# Substitutions in an antibody Fv directed at a Slackia Rrf2 family protein

A helical aspartate, flanked by a glycine and a cysteine, was the most distinctive residue of the site on this Rrf2 family protein from Slackia. Both variable domains of the starting antibody, VH and VL, converged on it. All structures and outcomes described here were computed, not measured, and real binding may differ.

Target sequence: MQISTRFTLAVHSLLYIVRFSGDCRVTSKRVAASTGANPVVIRRLFCQLKDAGIIMVEPGVGGASVVKNYDEVTLLDVFRAVESTESNLFAFHDSPNSDCPIGGAIHKILDGELEAAQRALENRLRQTTLQDLLGRLPS

Starting design: VH: QVQLVQSGAEVKKPGASVKVSCKASGYTFTSYFMHWVRQAPGQGLEWMGYIQPAIGYAKYNEKFKGKATMTSDTSASTAYMELSSLRSDDTAVYYCARVRLGRIPMDYWGQGTTVTVSS VL: DIVMTQSPSTLSASVGDRVTITCKASQSIDKDLAWYQQKPGKAPKLLISWADTLQSGVPSRFSGSGSGTEFTLTISSLQPDDFATYFCQQPYRTPWTFGQGTKLEIK

The two are predicted to dock like this:
């Protein structure tokens, strides 16, 4: 399953919220129109971003706003807010056969590599902020 | 405790320019837009545009493009609006008003700055 | 541009009266409608947002209703402090636009 669709929708939503919150009340319906996603999906993303403390959504009809400083919101923060499979990029298969030389060793020889790959992903996402992306938007 | 304090009244001749300031206090300046609204004598209210201080983005009502320039200084928590090539029909009271990101109404307004353009 | 039309332009009333001011949008603005009060020489003051949500500190005699293209501001029992000019405003899309105003005068 591709994990990036929730992440890219969340980033798109945040950029839209920042850019257009001076123009109008930014609702999940308006963001859905921009992203091409179903409004139900965008409402779920709003809940996740709100629970992570990145946005506020006004009760009732729900205008969204970013409540953290834009230079303090990293792509890693957004990734962790919306990916339900936690921080782990890779799932490990269950119950390798410990009686097999390969099955008995696979965790010892592979866990370090998966951890290193995970750290590399996280380190890269930590380097880019919402402020950085906002600076790249056309005038 | 939110305050928006605007610069004082100005009397200008046609062709001059004027820069109105709006100093904010009592809230986080970069968490809000600053909008500008004008009111000609005896007239209604007219939206001019806004500045978003957090990213330096300004948006103008097309009617005022080329007439108004909106800027901000985040270190001074101050928004500015400059009007160029003044004409007598630019005579008005000019208000600043804040709008929270994602919340729409102008909940706090400056006291207004009267700009009078006469020969 | 979305044109906001208020009626009446002037309304004469006495203390204690129930008054209603109407605002019509030239196209649907859902419930994105604000009401402001302005007294002479003063900045406007926000009364109502989202057509019917009372701003904190605004007396409960003020109420708003409407959706789509037609909206009302109601003052259930007029007080001396309520004589002012009232504006509706749409923040549904830029350019933001105001109604022409309704002057509420003492009879």
């Amino acid at each position: 399953m591709q994990i990036s669709t929730r992440f890219t929708l969340a980033v798109h939503s945040l950029l839209y919220i920042v850019r257009f919150s001076g123009d109008c009340r930014v609702t999940s319906k308006r963001v859905a129109a921009s992203t091409g996603a179903n409004p139900v999906v965008i409402r779920r993303l709003f809940c996740q971003l709100k629970d992570a403390g990145i946005i506020m959504v006004e009760p009732g009809v729900g205008g969204a706003s970013v409540v953290k400083n834009y230079d303090e919101v990293t792509l890693l923060d957004v990734f962790r807010a919306v990916e339900s499979t936690e921080s782990n990029l890779f799932a490990f298969h269950d119950s390798p056969n410990s009686d097999c030389p390969i099955g008995g060793a696979i965790h010892k020889i592979l866990d370090g590599e998966l951890e290193a790959a995970q750290r590399a992903l996280e380190n890269r996402l930590r380097q880019t902020t919402l402020q950085d992306l906002l600076g790249r938007l056309p005038s | 405790q939110v305050q928006l304090v605007q610069s004082g009244a100005e009397v200008k001749k046609p062709g001059a320019s004027v820069k109105v300031s709006c100093k904010a206090s009592g809230y986080t300046f970069t968490s809000y837009f600053m909008h500008w609204v004008r009111q000609a004598p005896g007239q209604g209210l007219e939206w001019m545009g806004y500045i978003q201080p957090a990213i330096g983005y300004a948006k103008y009502n097309e009617k005022f493009k080329g007439k108004a320039t909106m800027t901000s200084d985040t270190s001074a928590s101050t928004a500015y609006m400059e009007l160029s090539s003044l004409r007598s029909d630019d005579t008005a009271v000019y208000y600043c008003a804040r709008v929270r990101l994602g919340r729409i109404p102008m909940d706090y307004w400056g006291q207004g700055t009267t700009v009078t353009v006469s020969s | 541009d979305i044109v906001m039309t208020q009626s009446p332009s002037t309304l004469s009333a006495s203390v204690g009266d129930r008054v209603t001011i109407t605002c019509k949008a030239s196209q649907s603005i859902d419930k994105d409608l604000a009401w402001y009060q302005q007294k002479p020489g003063k900045a406007p003051k926000l009364l109502i947002s989202w057509a019917d949500t009372l701003q904190s500190g605004v007396p409960s005699r003020f109420s708003g209703s409407g959706s789509g293209t037609e909206f009302t501001l109601t003052i259930s029992s007029l007080q001396p402090d309520d004589f002012a000019t009232y504006f509706c405003q749409q923040p549904y899309r830029t350019p933001w636009t105001f109604g022409q105003g309704t002057k509420l005068e003492i009879k």

Residues are numbered sequentially along each chain, not by an antibody scheme, and the target's aspartate is D23. Each variant was compared with its parent, the best design up to that point.

## VH G to T at position 102

VH G102, in CDR-H3, grazed target S21, R25 and the strand from G63 to S65. With T in its place, predicted affinity worsened greatly, and the starting design remained the parent. The variant could not be placed reliably on the target, perhaps because a branched side chain crowded the loop or restricted its backbone.

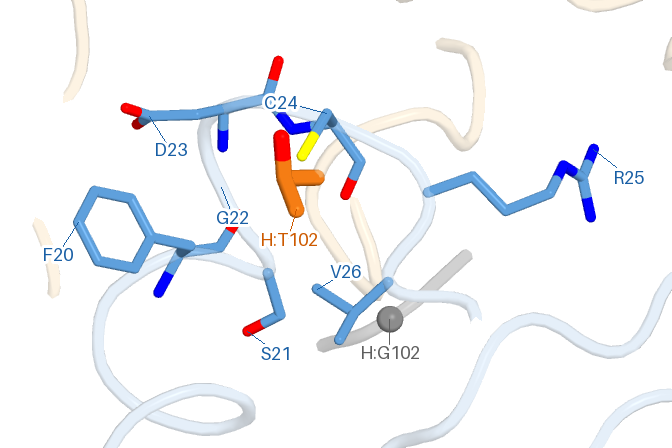
VH G to T at position 102, overlaid on the parent's pose, with the old residue gray, the new one orange and target F20 to V26 blue. Here and below, any dashes link polar atoms that lie close in one sampled model; some don't hold up in repeat predictions, and the text doesn't count them.

## VH Y to K at position 50

VH Y50, in CDR-H2, lay against target G22 and D23 and hydrogen-bonded to the latter. Introduced into the parent, K was predicted to impair binding and was not kept. No dependable pose emerged. Although lysine complements D23 in charge, a long cationic side chain may have fitted poorly where VH K59 already paired with that aspartate.

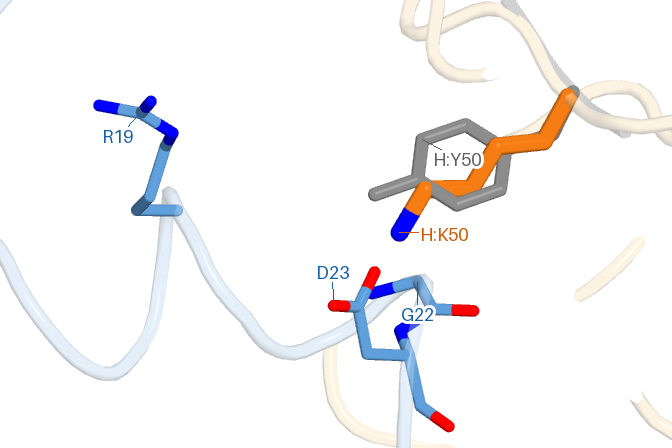
VH Y to K at position 50, overlaid on the parent's pose beside target R19, G22 and D23.

## VH G to R at position 102

Here R replaced the VH glycine that skimmed target S21, R25 and the nearby strand. Carrying it, the binder was severely impaired in modelled binding relative to the parent, so G stayed. Its position on the target was uncertain, but arginine was plausibly too bulky for so close an approach.

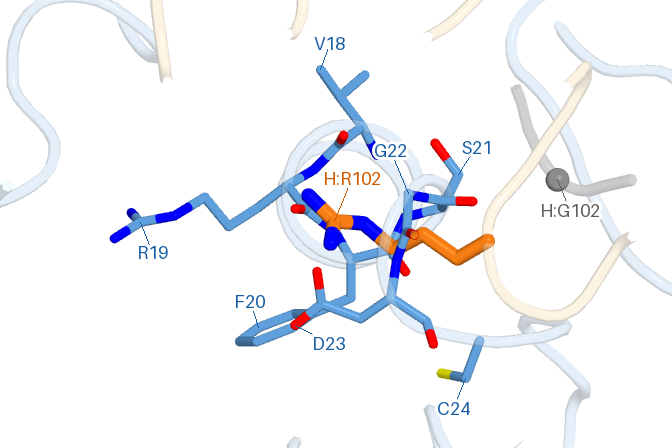
VH G to R at position 102, overlaid on the parent's pose with target V18 to C24.

## VL W to R at position 96

VL W96, in CDR-L3, rested on target D23 and hydrogen-bonded to its backbone. The R variant's computed affinity appeared lower than the parent's, and W was retained. No convincing complex was obtained. A flexible, charged side chain probably could not reproduce the flat surface and fixed hydrogen-bond donor of the indole.

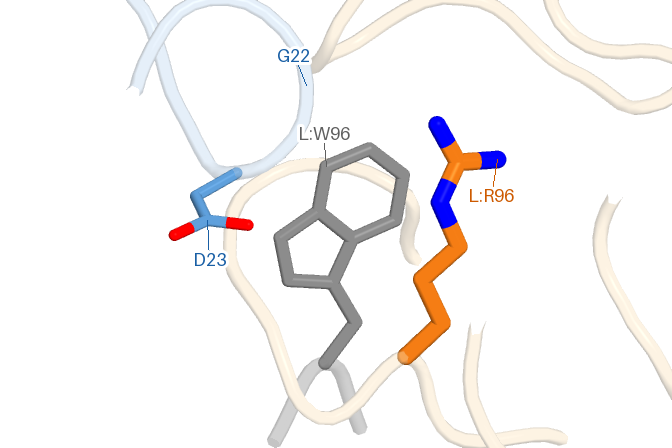
VL W to R at position 96, with target G22 and D23.

## VH L to R at position 101

VH L101, in CDR-H3, hydrogen-bonded through its backbone to target S65. On substitution with R, predicted affinity improved, and this variant became the parent. The arginine lay against target Y70 and hydrogen-bonded to it, while VH R100 lost its contact with target M56. The gain likely reflected arginine's reach and its ability to offer a tyrosine both packing and a polar partner.

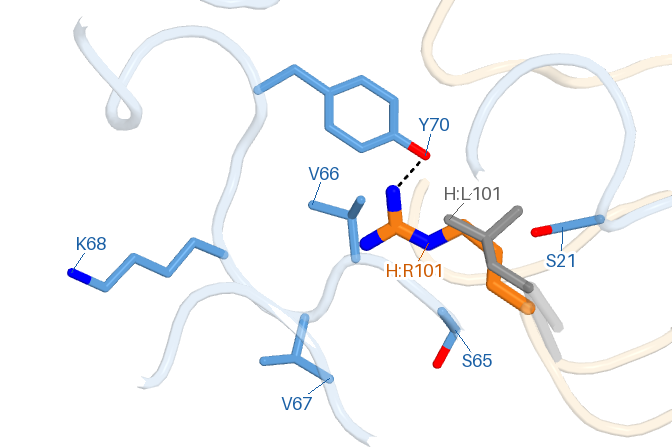
VH L to R at position 101, with target S21, S65 to K68 and Y70.

## VL T to K at position 94

VL T94, in CDR-L3, sat against target D23. Placed in the parent, K sharply weakened predicted binding and was dropped. The complex had no well-defined arrangement. Space beside the aspartate may have allowed a compact threonine but not a lysine, whatever the attraction between their charges.

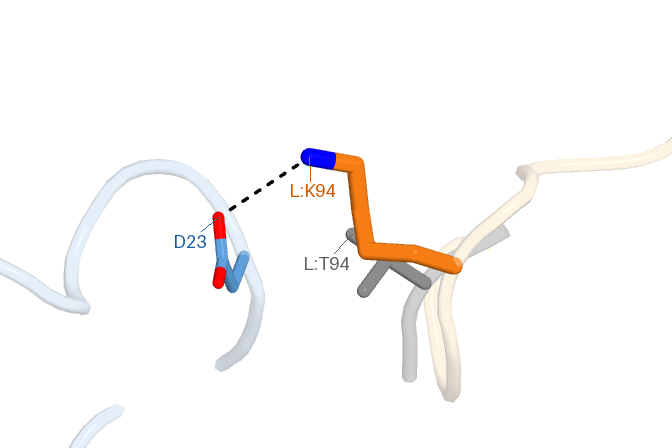
VL T to K at position 94, beside target D23.

## VH R to K at position 103 and I to F at position 104

These CDR-H3 substitutions came together: K replaced R103, which packed against target E58 and formed a salt bridge with it, and F replaced I104, which contacted target C24 and R25. Carrying both, the binder was essentially unchanged in predicted binding, and the parent stood. K103 only brushed E58, whereas F104 spread over target S21, G22, C24 and R25. Broader packing may have offset the lost salt bridge, though neither substitution was tested alone.

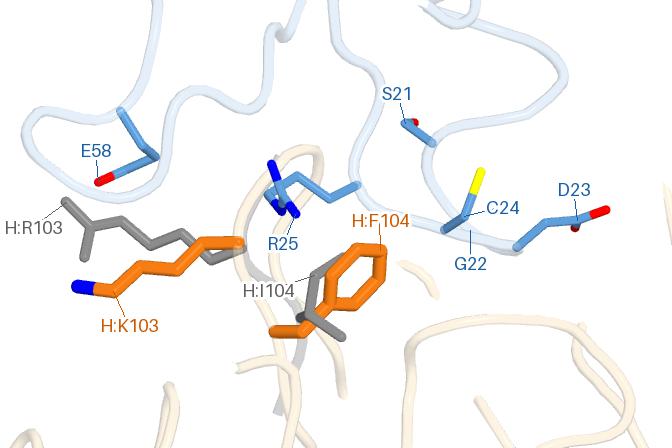
VH R to K at position 103 and I to F at position 104, with target S21 to R25 and E58.

## VL Y to F at position 92

VL Y92, in CDR-L3, made a backbone hydrogen bond to target R30. The F variant's modelled affinity seemed about equal to the parent's, and it was not adopted. The bond persisted, suggesting that the tyrosine hydroxyl contributed little.

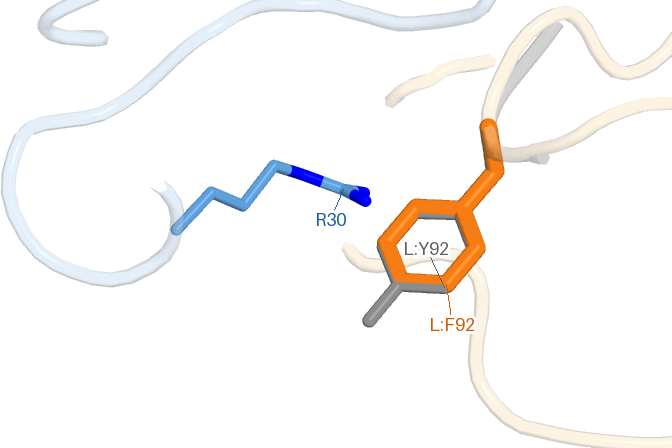
VL Y to F at position 92, with target R30.

## VH G to Q at position 102

In the current parent, VH G102 lightly touched target S21, E58, A64 and S65. With Q there, predicted affinity fell steeply, and glycine was again kept. No trustworthy pose was found. As with T and R, the likely difficulty was fitting a side chain into this part of the loop.

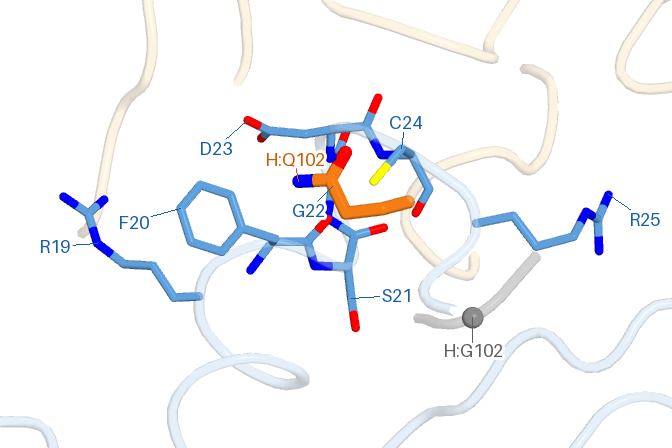
VH G to Q at position 102, overlaid on the parent's pose with target R19 to R25.

## VL R to N at position 93

VL R93, in CDR-L3, made only glancing contact with target D23. Swapped into the parent, N strengthened predicted binding and was carried forward. It hydrogen-bonded to target R30, and VH Y57 gained contact with target S139. A neutral amide able to accept a hydrogen bond presumably suited R30 better than another positive charge did.

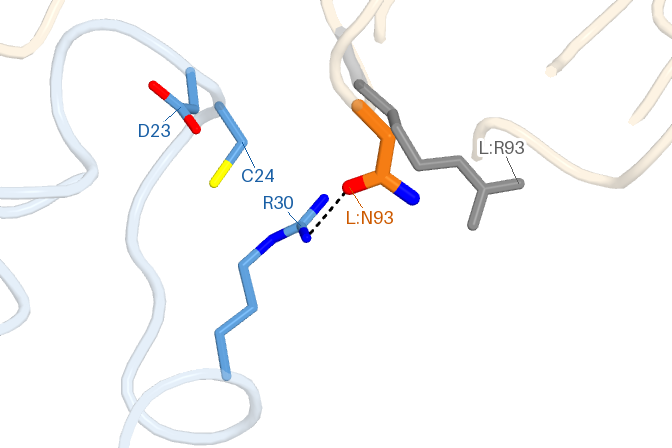
VL R to N at position 93, with target D23, C24 and R30.

## VL D to G at position 32

VL D32, in CDR-L1, formed a salt bridge with target R25. With G instead, the binder was expected to bind less well than the parent, so D remained. Glycine made no lasting contact with the target, and the missing charge pair was the simplest explanation.

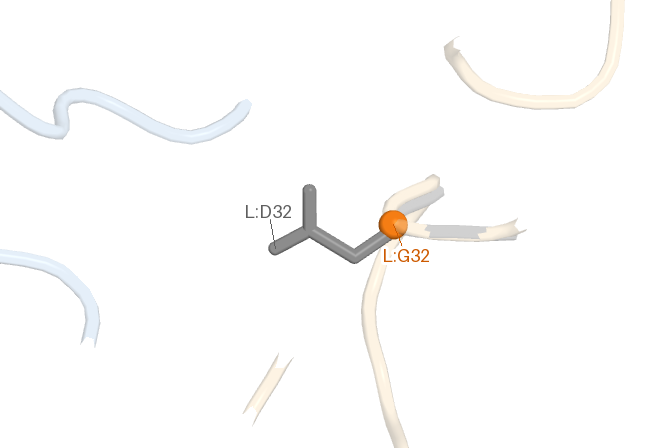
VL D to G at position 32, with the parent overlaid on the variant's pose and no target residue near enough to draw.

## VH K to S at position 59

VH K59, in CDR-H2, lay against target D23 in a salt bridge, but also near the like charge of target R19. The S variant's predicted affinity appeared much the same as the parent's, and K was kept. Serine scarcely reached D23; VH Y57 also left target S139, and VH R103 lost its salt bridge to target E58. Relief of repulsion from R19 may have balanced these losses.

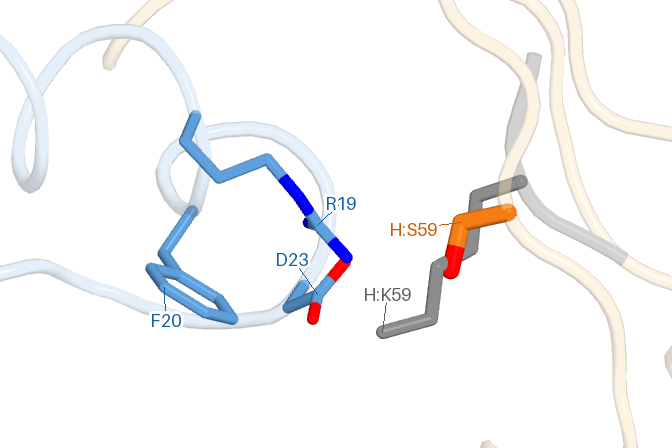
VH K to S at position 59, with target R19, F20 and D23.

## VL Y to D at position 92

VL Y92, still bonded through its backbone to target R30, was replaced by D. Computed affinity worsened, and the variant was set aside. D92 instead formed a salt bridge with target R25, as did VL D30. VH R103 lost its bridge to target E58 and pressed against the like-charged R25, while VH F33 and Y57 lost their packing against target S21 and S139, respectively. The new charge seemed to have drawn the interface into a less favorable arrangement.

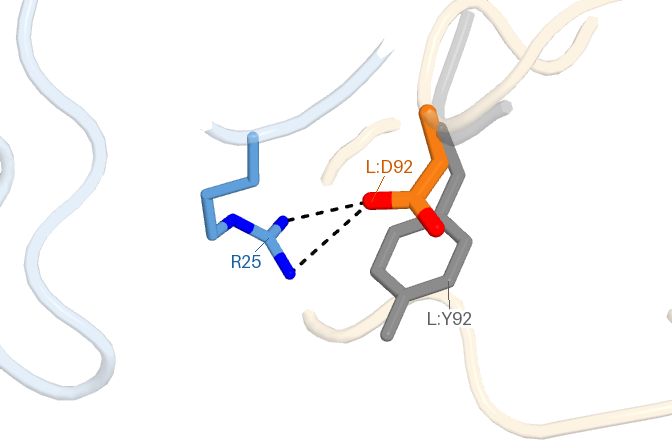
VL Y to D at position 92, with the parent overlaid on the variant's pose near target R25.

## VH M to I at position 34

VH M34, in CDR-H1, had no persistent contact with the target. Introducing I left predicted binding about where it was, and the parent was retained. Isoleucine likewise stayed off the target, which probably explained the tolerance, although VH Y57 and I104 lost their respective contacts with target S139 and C24.

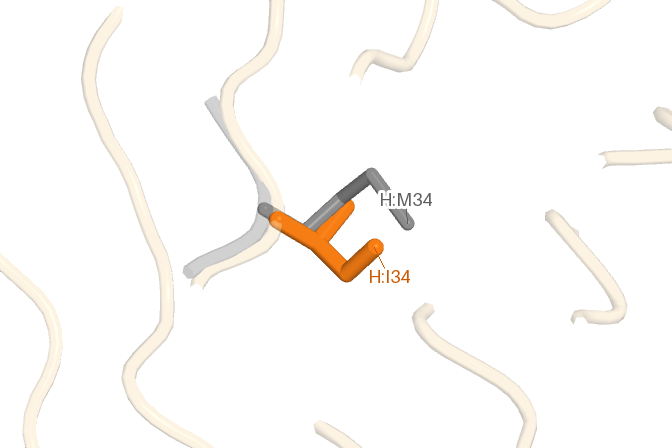
VH M to I at position 34, with no target residue near enough to draw.

## VH K to L at position 59 and G to D at position 102

In VH, L replaced K59, which paired with target D23 near R19, and D replaced G102, which grazed target S21, E58, A64 and S65. Bearing both, the binder was impaired in predicted binding relative to the parent, and neither was kept. L59 hardly met D23, while D102 lay against target M56 and close to the like charge of E58. The VH R103 salt bridge to E58 disappeared, as did the contacts of VH Y57 with target S139 and VL Y92 with target R30. The earlier variants made loss of the glycine the likelier cause, but this pair could not establish that.

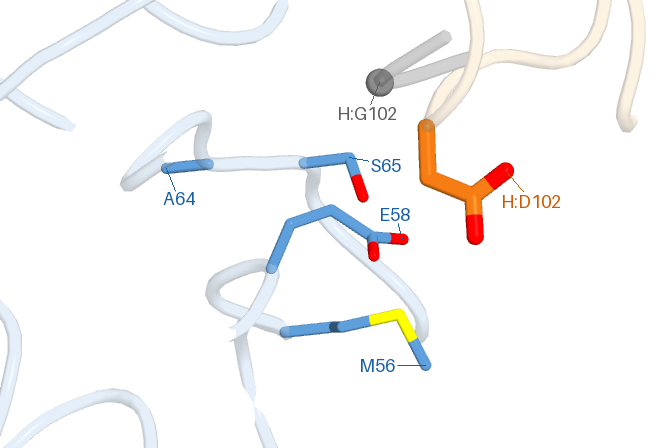
VH G to D at position 102, with target M56, E58, A64 and S65.

## VH Q to R at position 52

VH Q52, in CDR-H2, hydrogen-bonded to target Y70. The R variant's modelled affinity seemed lower than the parent's, so Q stayed. R52 packed against Y70 and hydrogen-bonded to it, to target S21 and to the backbone of target V18. However, VH R101 lost its hold on Y70, and VH Y57 left target S139. The two arginines probably competed for the same tyrosine.

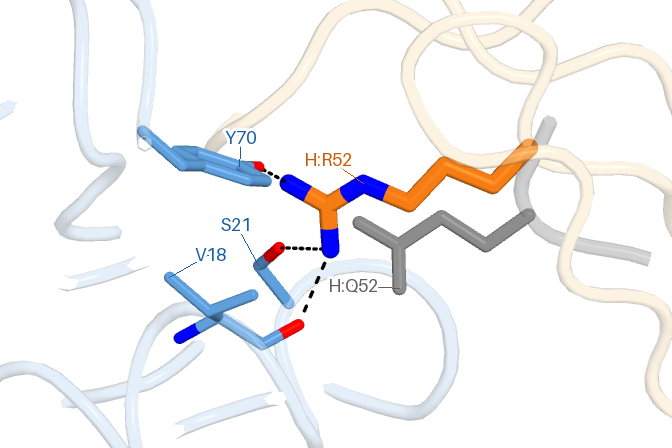
VH Q to R at position 52, with target V18, S21 and Y70.

## VH Y to D at position 50 and VL Y to F at position 92

D replaced VH Y50, which covered target G22 and D23 and hydrogen-bonded to D23, while F replaced VL Y92, whose backbone bonded to target R30. Predicted affinity improved greatly, and both substitutions were kept. F92 preserved the bond to R30, and D50 sat close to the like charge of D23. Elsewhere, VH H35 gained a hydrogen bond to the backbone of G22, VH V99 packed against G22, and VH Q52 settled against target Y70.

Because F92 alone had made little difference in an earlier parent, D50 was the likelier contributor, though it was never tested separately. Its own contact did not explain the gain. A shorter side chain may have let neighboring residues close around G22, a reading consistent with the poorer result for lysine.

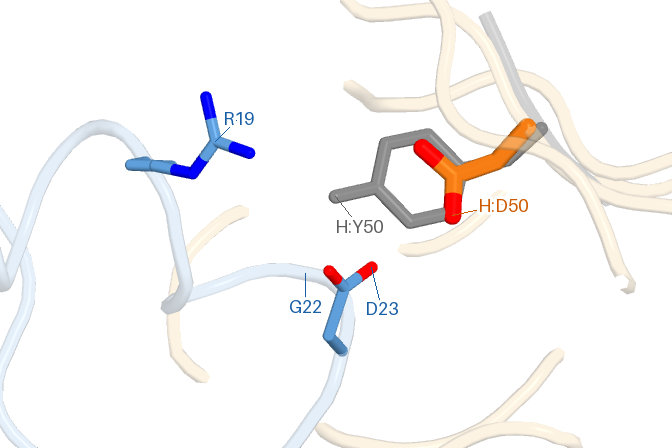
VH Y to D at position 50, with target R19, G22 and D23.

## The resulting design and the preferences of the site

The best design overall was predicted to bind far better than the starting one. It carried Y to D at position 50 and L to R at position 101 in VH, with Y to F at position 92 and R to N at position 93 in VL, and its interface was modelled with confidence.

Final design: VH: QVQLVQSGAEVKKPGASVKVSCKASGYTFTSYFMHWVRQAPGQGLEWMGDIQPAIGYAKYNEKFKGKATMTSDTSASTAYMELSSLRSDDTAVYYCARVRRGRIPMDYWGQGTTVTVSS VL: DIVMTQSPSTLSASVGDRVTITCKASQSIDKDLAWYQQKPGKAPKLLISWADTLQSGVPSRFSGSGSGTEFTLTISSLQPDDFATYFCQQPFNTPWTFGQGTKLEIK

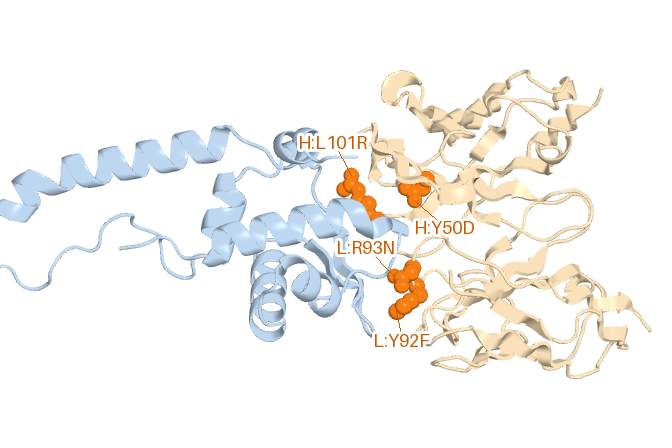
The whole final complex, with the target pale blue, the binder pale orange and side chains that differ from the start as orange spheres.

The predictions favored a close fit around target G22 and D23. VH F33, H35, V99 and I104 enclosed the glycine, while compact T94 and aromatic W96 in VL met the aspartate. The best design had a short side chain at VH position 50 and kept glycine at VH position 102, whose backbone bonded to that of target S21.

Around this center, the predictions favored specific polar partners: VH R101 and Q52 for target Y70, acidic VL D32 for target R25, and the amide of VL N93 for target R30, with an aromatic residue at VL position 92. VH I55 and Y57 and VL W50 added packing but were not varied. The salt bridges from VH K59 and R103 appeared more dispensable, since some variants lacking them ranked level with their parents.

The predictions argued against replacing VH G102, placing a competing arginine at VH position 52, removing the acid at VL position 32 or adding one at VL position 92. They also disfavored long positive side chains at VH position 50 and VL positions 94 and 96. Around target D23, fit appeared to matter more than complementary charge.